Target, the 16S rRNA (guanine(966)-N(2))-methyltransferase RsmD from unclassified Pelagibacteraceae: MRVISGTLKGRVIPILKTHDYRPTLSRIREDVFNLIQHNNELNVNLAESTFGDLFCGTGSMGIEALSRGAQKVIFNDLSIQNLNTLKIFLKNIPNDNYEIHQTDIFKHSESLIENCNIIYVDPPYNYDFNLFKINILPKLSKKCLVIYESNQNISNENLVFSKNYKNKKILFFRNN

Starting minibinder, 64 residues: SAPEAGRNILLNFIENFEEYGMTLDDAREYYRLYKDFFKDDPEMSAEVDRLVAKLMEKIREAEQ

A model of the two together, with the target as the first chain:
Amino acid sequence: MRVISGTLKGRVIPILKTHDYRPTLSRIREDVFNLIQHNNELNVNLAESTFGDLFCGTGSMGIEALSRGAQKVIFNDLSIQNLNTLKIFLKNIPNDNYEIHQTDIFKHSESLIENCNIIYVDPPYNYDFNLFKINILPKLSKKCLVIYESNQNISNENLVFSKNYKNKKILFFRNN
Amino acid sequence: SAPEAGRNILLNFIENFEEYGMTLDDAREYYRLYKDFFKDDPEMSAEVDRLVAKLMEKIREAEQ
């Protein structure tokens, strides 16, 4: 997997553990950022945004945001192995544009996410949308763009649209 | 630890370089990055030399 665009374009991103077909993961990342930057319905400016990669793994989504010029990227994951991989990857990148955290986002998240304008959410298999609604949504800023990865059909009043891939959906909705 | 994470990534590259589509230039980029990161850890710095040499050997063999 490679960074698709921006200042880090072409750098190989390690993929240590995946449950998904790797070409599908690259397509999702490309589509998500094309929509963020070019879709008028989303109406967000990445360059002026704090982007939260809340279950970041080795950081592919947050790395792409950083490469494409997000004002700030918040990386979060519980796996210290994933975070150490990310720290090595980002060694020579100015640290004013990102933060790396090891936080249980479902318990201790408000200060981490309250200033995010865009969040990407790929929670562990055992968490569902109801846990996200209860624990995360109330802490987000108004008008935060939420990009939620799910293997289930989800209905939400704030849904802008969704995209279907093999075995998963990517939901785009705005908080409020 | 950072040394353990770094070792695991380089081993993952050695095992999976074809799936990544890695070139010798990619391996050189990661060599520079890891040498800088582990410059104050002589044991890990030597391990980086060994593992990246192995990665580059595998890439050269596959390009023939």

The site combined a loop region of the target, including Arg2 and Arg11 to Ile15, with a helical face bearing Asn84, Thr85, Lys87, Ile88 and Lys91. From binder helix 1, Ala5 met target Asn84, while Ile9, Phe13 and Tyr20 gathered around target Pro14 and Glu19 paired with target Arg22. Binder Gly21 sat in the loop leading to helix 2. From that helix, Asp26 and Glu29 formed salt bridges with target Arg2 and Arg11, respectively, and Tyr34, Phe37 and Phe38 lay against target Ile88.

All structures were computer models, and the effects on binding were predicted from them, not measured. Each design was made from the best sequence so far, called the parent sequence.

## Design 1: I9L

The I9L variant was predicted to bind the target far less tightly than the parent sequence. Binder Ile9, in helix 1, had spanned target Pro14 and Thr85, linking the loop and helical parts of the site. With leucine, the binder could not be placed reliably. Since the two side chains are the same size, the position of the branch probably mattered.

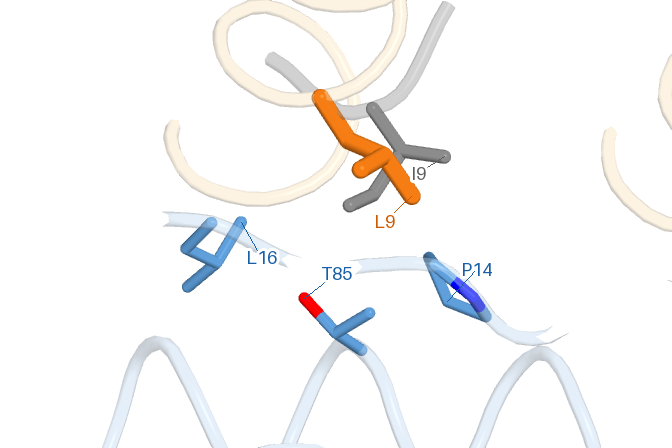
I9L beside target Pro14, Leu16 and Thr85, with the old side chain gray, the new one orange and target residues blue. Dashes in these pictures mark polar contacts in a single prediction; the discussion ignores those that don't recur across predictions.

## Design 2: Y20W

For Y20W, predicted binding went down sharply. Binder Tyr20, in helix 1, had rested on target Val12, Pro14 and Ile15 and hydrogen-bonded to the Ile15 backbone. The variant gave no dependable complex. Tryptophan is bulkier and lacks the hydroxyl, either of which could have spoiled the fit.

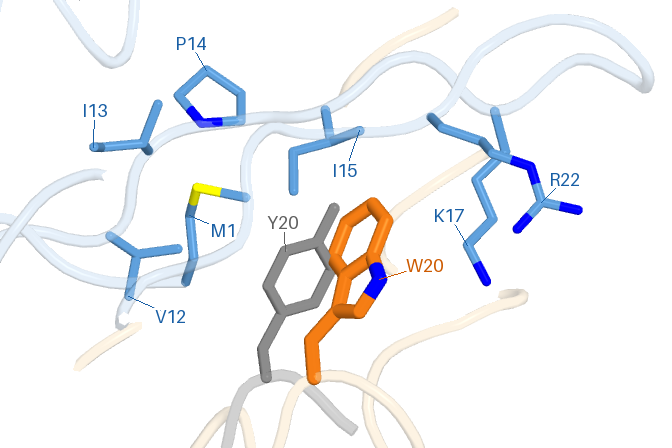
Y20W among target Val12, Pro14, Ile15 and Arg22.

## Design 3: A2F

Variant A2F gave a large gain in predicted affinity. Binder Ala2, at the start of helix 1, had only grazed target Asn84 and Ile88, whereas phenylalanine settled against both and reached target Lys87. The ring probably buried surface that a methyl group left exposed. Elsewhere, binder Met22 met target Val12, and binder Asp36 formed a salt bridge with target Lys91. This design became the parent sequence.

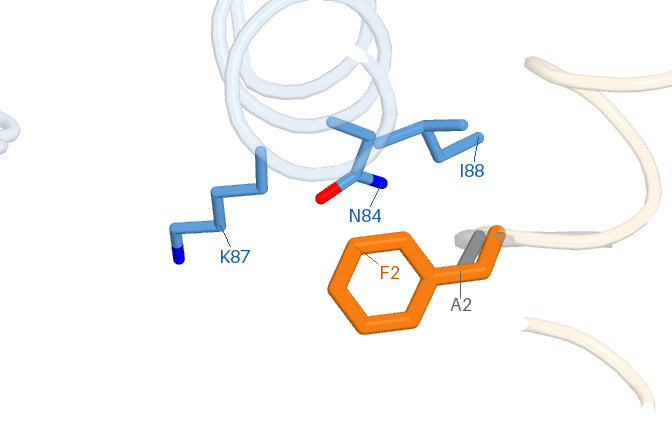
A2F beside target Asn84, Lys87 and Ile88.

## Design 4: Y20K

With Y20K in place, modelled binding was much weaker than for the parent sequence. Lysine gave up target Val12, Pro14 and the Ile15 backbone, instead lying against target Tyr21 and forming a backbone hydrogen bond with it. Binder Asn12 and Phe38 also lost their packing, although binder Leu33 reached target Asn92. A flexible, charged chain seemed a poor substitute for the ring and its hydroxyl.

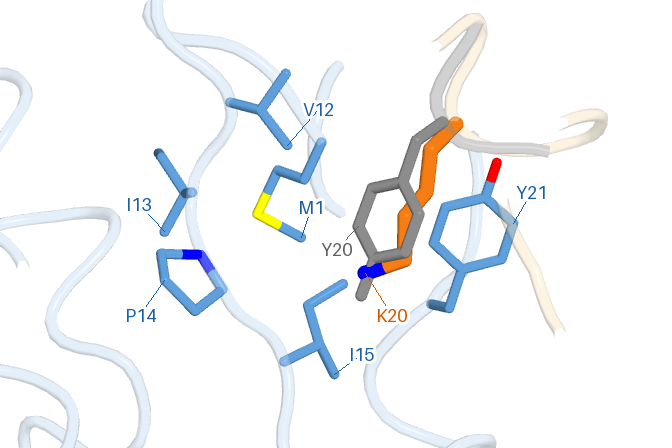
Y20K with target Val12, Pro14, Ile15 and Tyr21.

## Design 5: F37Y

The F37Y variant was expected to bind far less tightly than the parent sequence. At this position in binder helix 2, either ring touched target Ile88 and Lys91, but the edit cost neighbouring binder Phe38 its contact with Ile88. The added hydroxyl may have been awkward to accommodate, though the contacts hardly explained so large a drop.

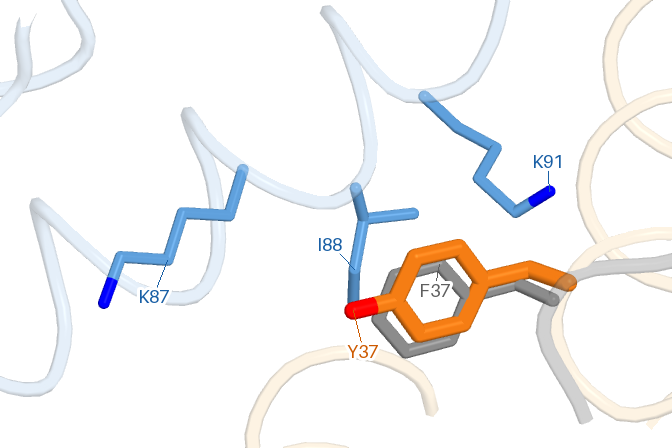
F37Y beside target Lys87, Ile88 and Lys91.

## Design 6: F37V

Predicted binding went down with F37V. Valine still touched target Lys91 but no longer reached target Ile88. Binder Phe38 also left Ile88, and binder Asp36 lost its salt bridge to Lys91. The short side chain probably could not cover the helical face as phenylalanine had.

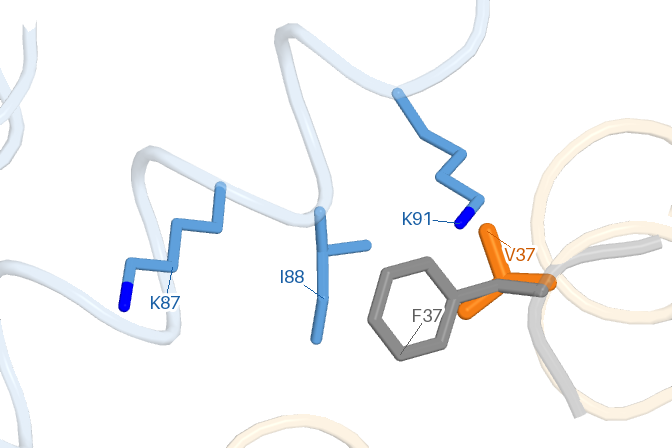
F37V with target Lys87, Ile88 and Lys91.

## Design 7: Y20I

Variant Y20I brought a large loss of predicted affinity. Isoleucine kept contact with target Val12 and, along with binder Asn16, picked up target Tyr21. It lost target Pro14 and the hydrogen bond to the target Ile15 backbone, suggesting that hydrophobic character alone could not stand in for tyrosine.

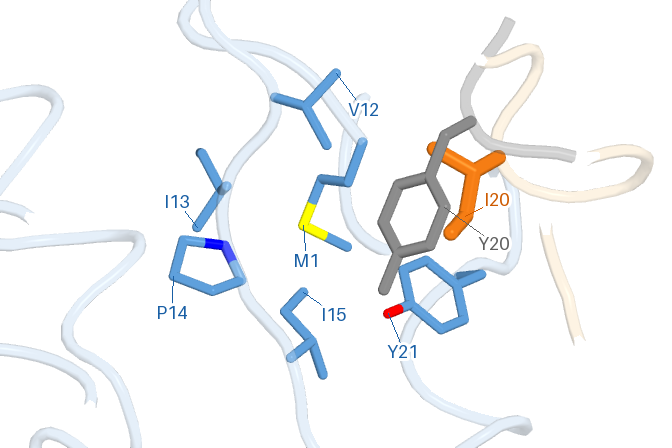
Y20I among target Val12, Pro14, Ile15 and Tyr21.

## Design 8: A5N

With A5N in place, computed binding was far weaker than for the parent sequence. Binder Ala5, in helix 1, had sat against target Asn84, and the variant had no trustworthy bound arrangement. The helices may have approached too closely here to admit a larger, polar side chain.

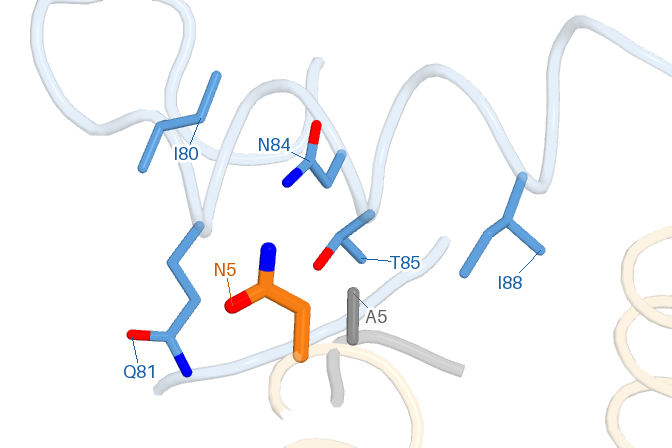
A5N near target Gln81, Asn84, Thr85 and Ile88.

## Design 9: F13L

The F13L variant was predicted to bind about as well as the parent sequence. Binder Phe13, in helix 1, had covered target Val12 and Pro14. Leucine only brushed Pro14, and binder Tyr30 lost its packing against Val12. The full aromatic contact therefore seemed dispensable, but the edit offered no clear gain and was not kept.

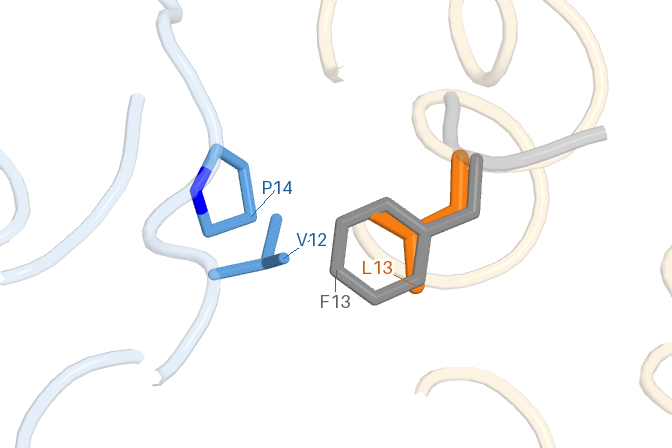
F13L beside target Val12 and Pro14.

## Design 10: F37L

For F37L, predicted binding fell steeply. Leucine retained target Ile88 and Lys91 while the surrounding interface shifted. Binder Ile9 and Leu33 gained packing, and binder Asn12 traded contact with target Leu16 for a hydrogen bond to the target Ile15 backbone. Binder Met22 left target Val12, and binder Asp36 lost its salt bridge. Reaching the same neighbours was apparently not enough without phenylalanine's shape.

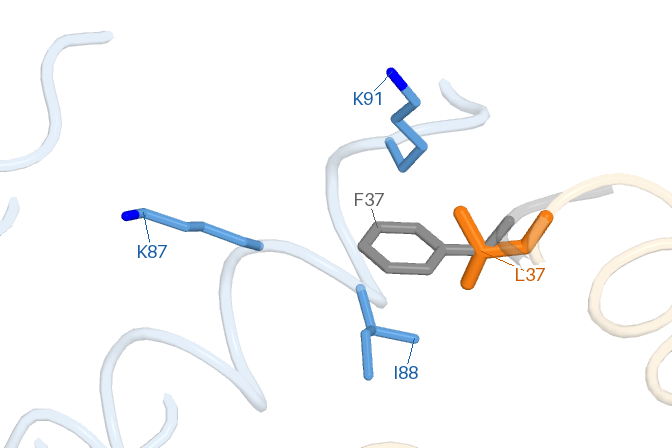
F37L near target Lys87, Ile88 and Lys91.

## Design 11: G21L

Variant G21L showed a loss of predicted affinity. The backbone hydrogen bond from this binder loop position to target Arg2 survived. However, binder Met22 and Phe38 lost their packing, and binder Asp36 exchanged its salt bridge for a hydrogen bond to target Asn92. Glycine permits backbone angles that other residues resist, so leucine may have strained the turn.

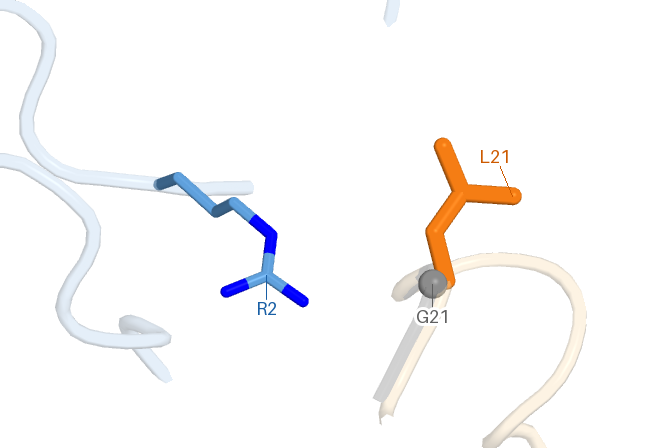
G21L beside target Arg2.

## Design 12: F2W

With F2W in place, predicted binding was much weaker than for the parent sequence. Binder Phe2 had fitted against target Asn84, Lys87 and Ile88, but tryptophan left the binder's placement uncertain. Taken with the earlier alanine, this suggested a surface with room for a phenyl ring but ill suited to the larger indole.

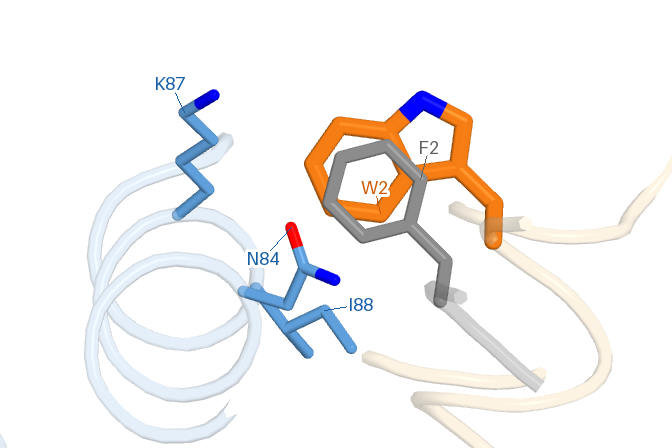
F2W with target Asn84, Lys87 and Ile88.

## Design 13: G21V

The G21V variant was expected to bind far less tightly than the parent sequence. No reliable complex emerged, so the fate of the backbone hydrogen bond to target Arg2 was unknown. Valine branches close to the backbone and may have restricted the binder's turn more severely than leucine.

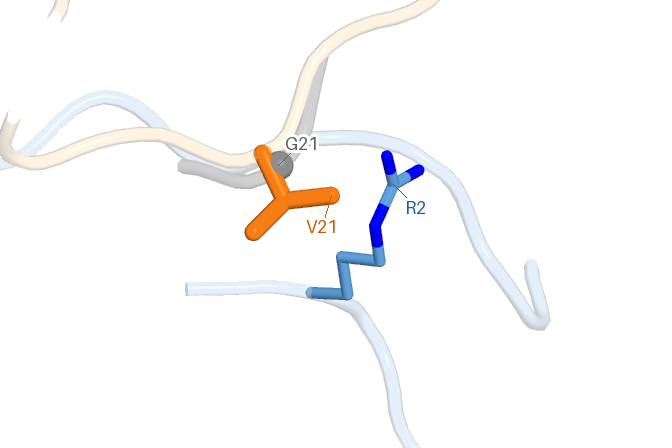
G21V laid onto the parent sequence's pose, beside target Arg2.

## Design 14: Y20W

When Y20W was made again, now alongside binder Phe2, predicted binding dropped sharply. This time tryptophan could be placed, against target Ile15 and Tyr21, but without tyrosine's hydrogen bond or its packing against target Val12 and Pro14. Binder Tyr30 and Leu33 gained contacts while binder Met22 and Phe38 lost theirs. As with lysine and isoleucine, the loss pointed to tyrosine's combination of ring and hydroxyl.

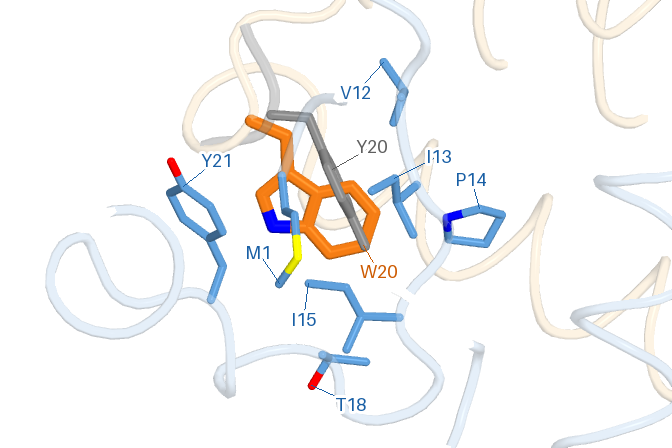
Y20W among target Val12, Pro14, Ile15 and Tyr21.

## Design 15: G21F

Variant G21F gave a large loss of predicted affinity. Glycine had hydrogen-bonded through its backbone to target Arg2, whereas the variant found no convincing position on the target. Leucine, valine and phenylalanine had all fared worse, consistent with a binder turn that needed flexibility or had little room for bulk.

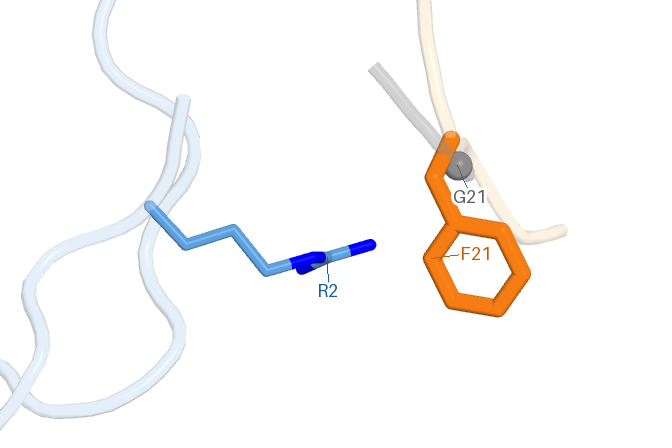
G21F overlaid on the parent sequence's pose, with target Arg2.

## Design 16: F37W

With F37W in place, modelled binding was far weaker than for the parent sequence. Tryptophan kept target Ile88 and Lys91, and binder Ile9 gained Ile88. Across the site, binder Asn12 lost its packing against target Leu16, as did binder Met22 and Tyr30 against target Val12. The larger ring may have altered how the binder sat on the target loop.

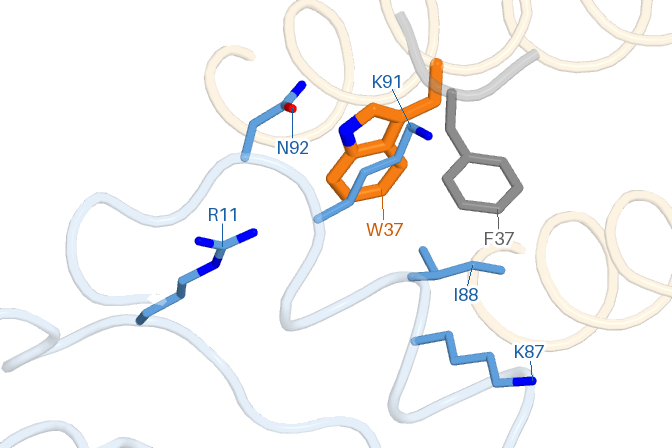
F37W near target Arg11, Lys87, Ile88, Lys91 and Asn92.

## Design 17: D26N

The D26N variant was predicted to bind much less tightly than the parent sequence. Binder Asp26, in helix 2, had formed a salt bridge with target Arg2 and touched target Val12. With asparagine, the complex could not be modelled with confidence. The edit removed the charge while nearly preserving the shape, which implicated the salt bridge.

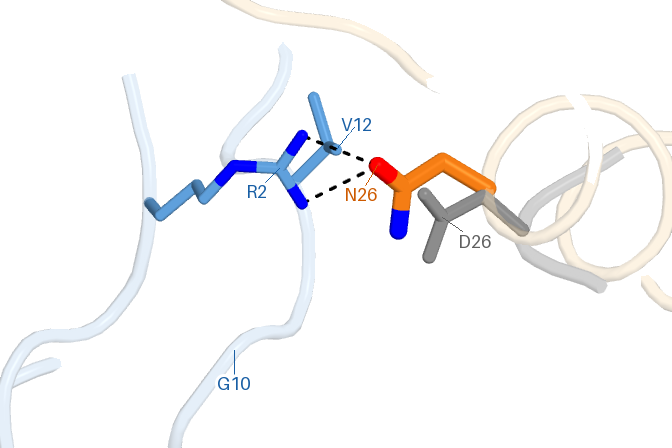
D26N beside target Arg2, Gly10 and Val12.

## Design 18: Y34L

For Y34L, predicted binding went up. Binder Tyr34, in helix 2, had leaned on target Ile88, which leucine scarcely reached. Meanwhile binder Ile9 gained Ile88, binder Asn12 hydrogen-bonded to the target Ile15 backbone, and binder Asp36 swapped its salt bridge with target Lys91 for a hydrogen bond to target Asn92. Binder Met22 and Phe38 lost their packing.

The smaller side chain may have let the helices settle better, but similar shifts had accompanied poorer designs, so the contacts did not establish the cause. Y34L joined A2F in the parent sequence.

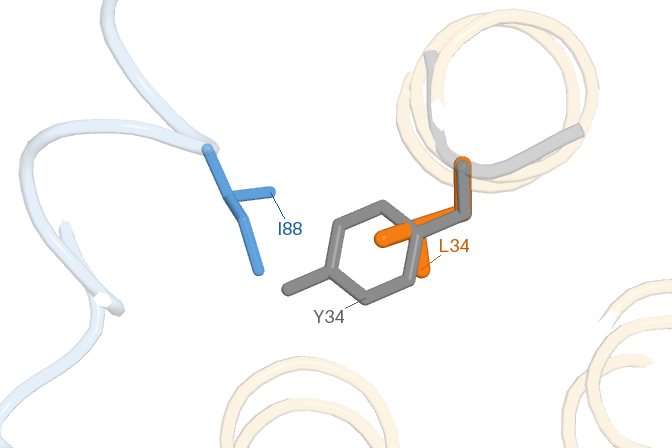
Y34L beside target Ile88.

## Design 19: D26W

Variant D26W brought a large loss of predicted affinity. Binder Asp26 had still paired with target Arg2 and touched target Val12, and its replacement gave no credible bound structure. Like asparagine, tryptophan removed the negative charge, the likely common cause, and its bulk may have added crowding.

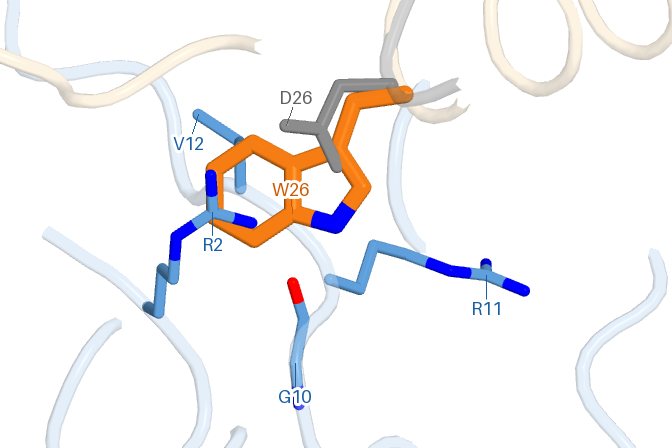
D26W laid onto the parent sequence's pose, with target Arg2, Gly10, Arg11 and Val12.

## Final sequence and what the predictions favored

The best design carried A2F and Y34L: SFPEAGRNILLNFIENFEEYGMTLDDAREYYRLLKDFFKDDPEMSAEVDRLVAKLMEKIREAEQ

It was predicted to bind far better than the starting minibinder, and its interface was modelled with confidence.

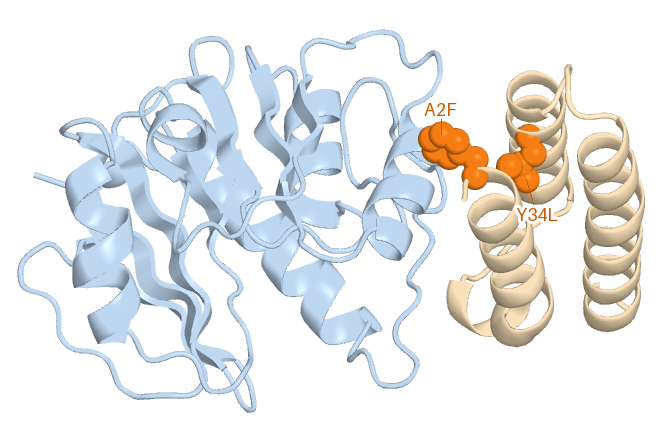
The whole final complex, with the target pale blue, the binder pale orange and the A2F and Y34L side chains as orange spheres.

On the target's helical face around Ile88, the predictions favored phenylalanine at binder positions 2 and 37. Alanine and tryptophan were much poorer at 2, and valine, leucine, tyrosine and tryptophan all fell short at 37. They also favored a small alanine at binder position 5, a β-branched isoleucine at 9 and leucine over tyrosine at 34, despite leucine's slight direct contact.

Along the target loop, they favored binder Tyr20, which combined ring packing with a hydrogen bond to the target Ile15 backbone. Beside target Arg2, they favored glycine at binder position 21 and a negatively charged aspartate at 26. Binder position 13 accepted leucine as well as phenylalanine. The salt bridges of binder Glu19 and Glu29 and the hydrogen bond from binder Tyr30 to the target Val12 backbone remained in the final model, though no edit tested them.

The changes to avoid, by these predictions, were adding bulk in the binder's turn, removing the charge facing target Arg2, and replacing the favored residues at binder positions 2, 5, 9, 20 and 37, where even chemically similar substitutes could be costly.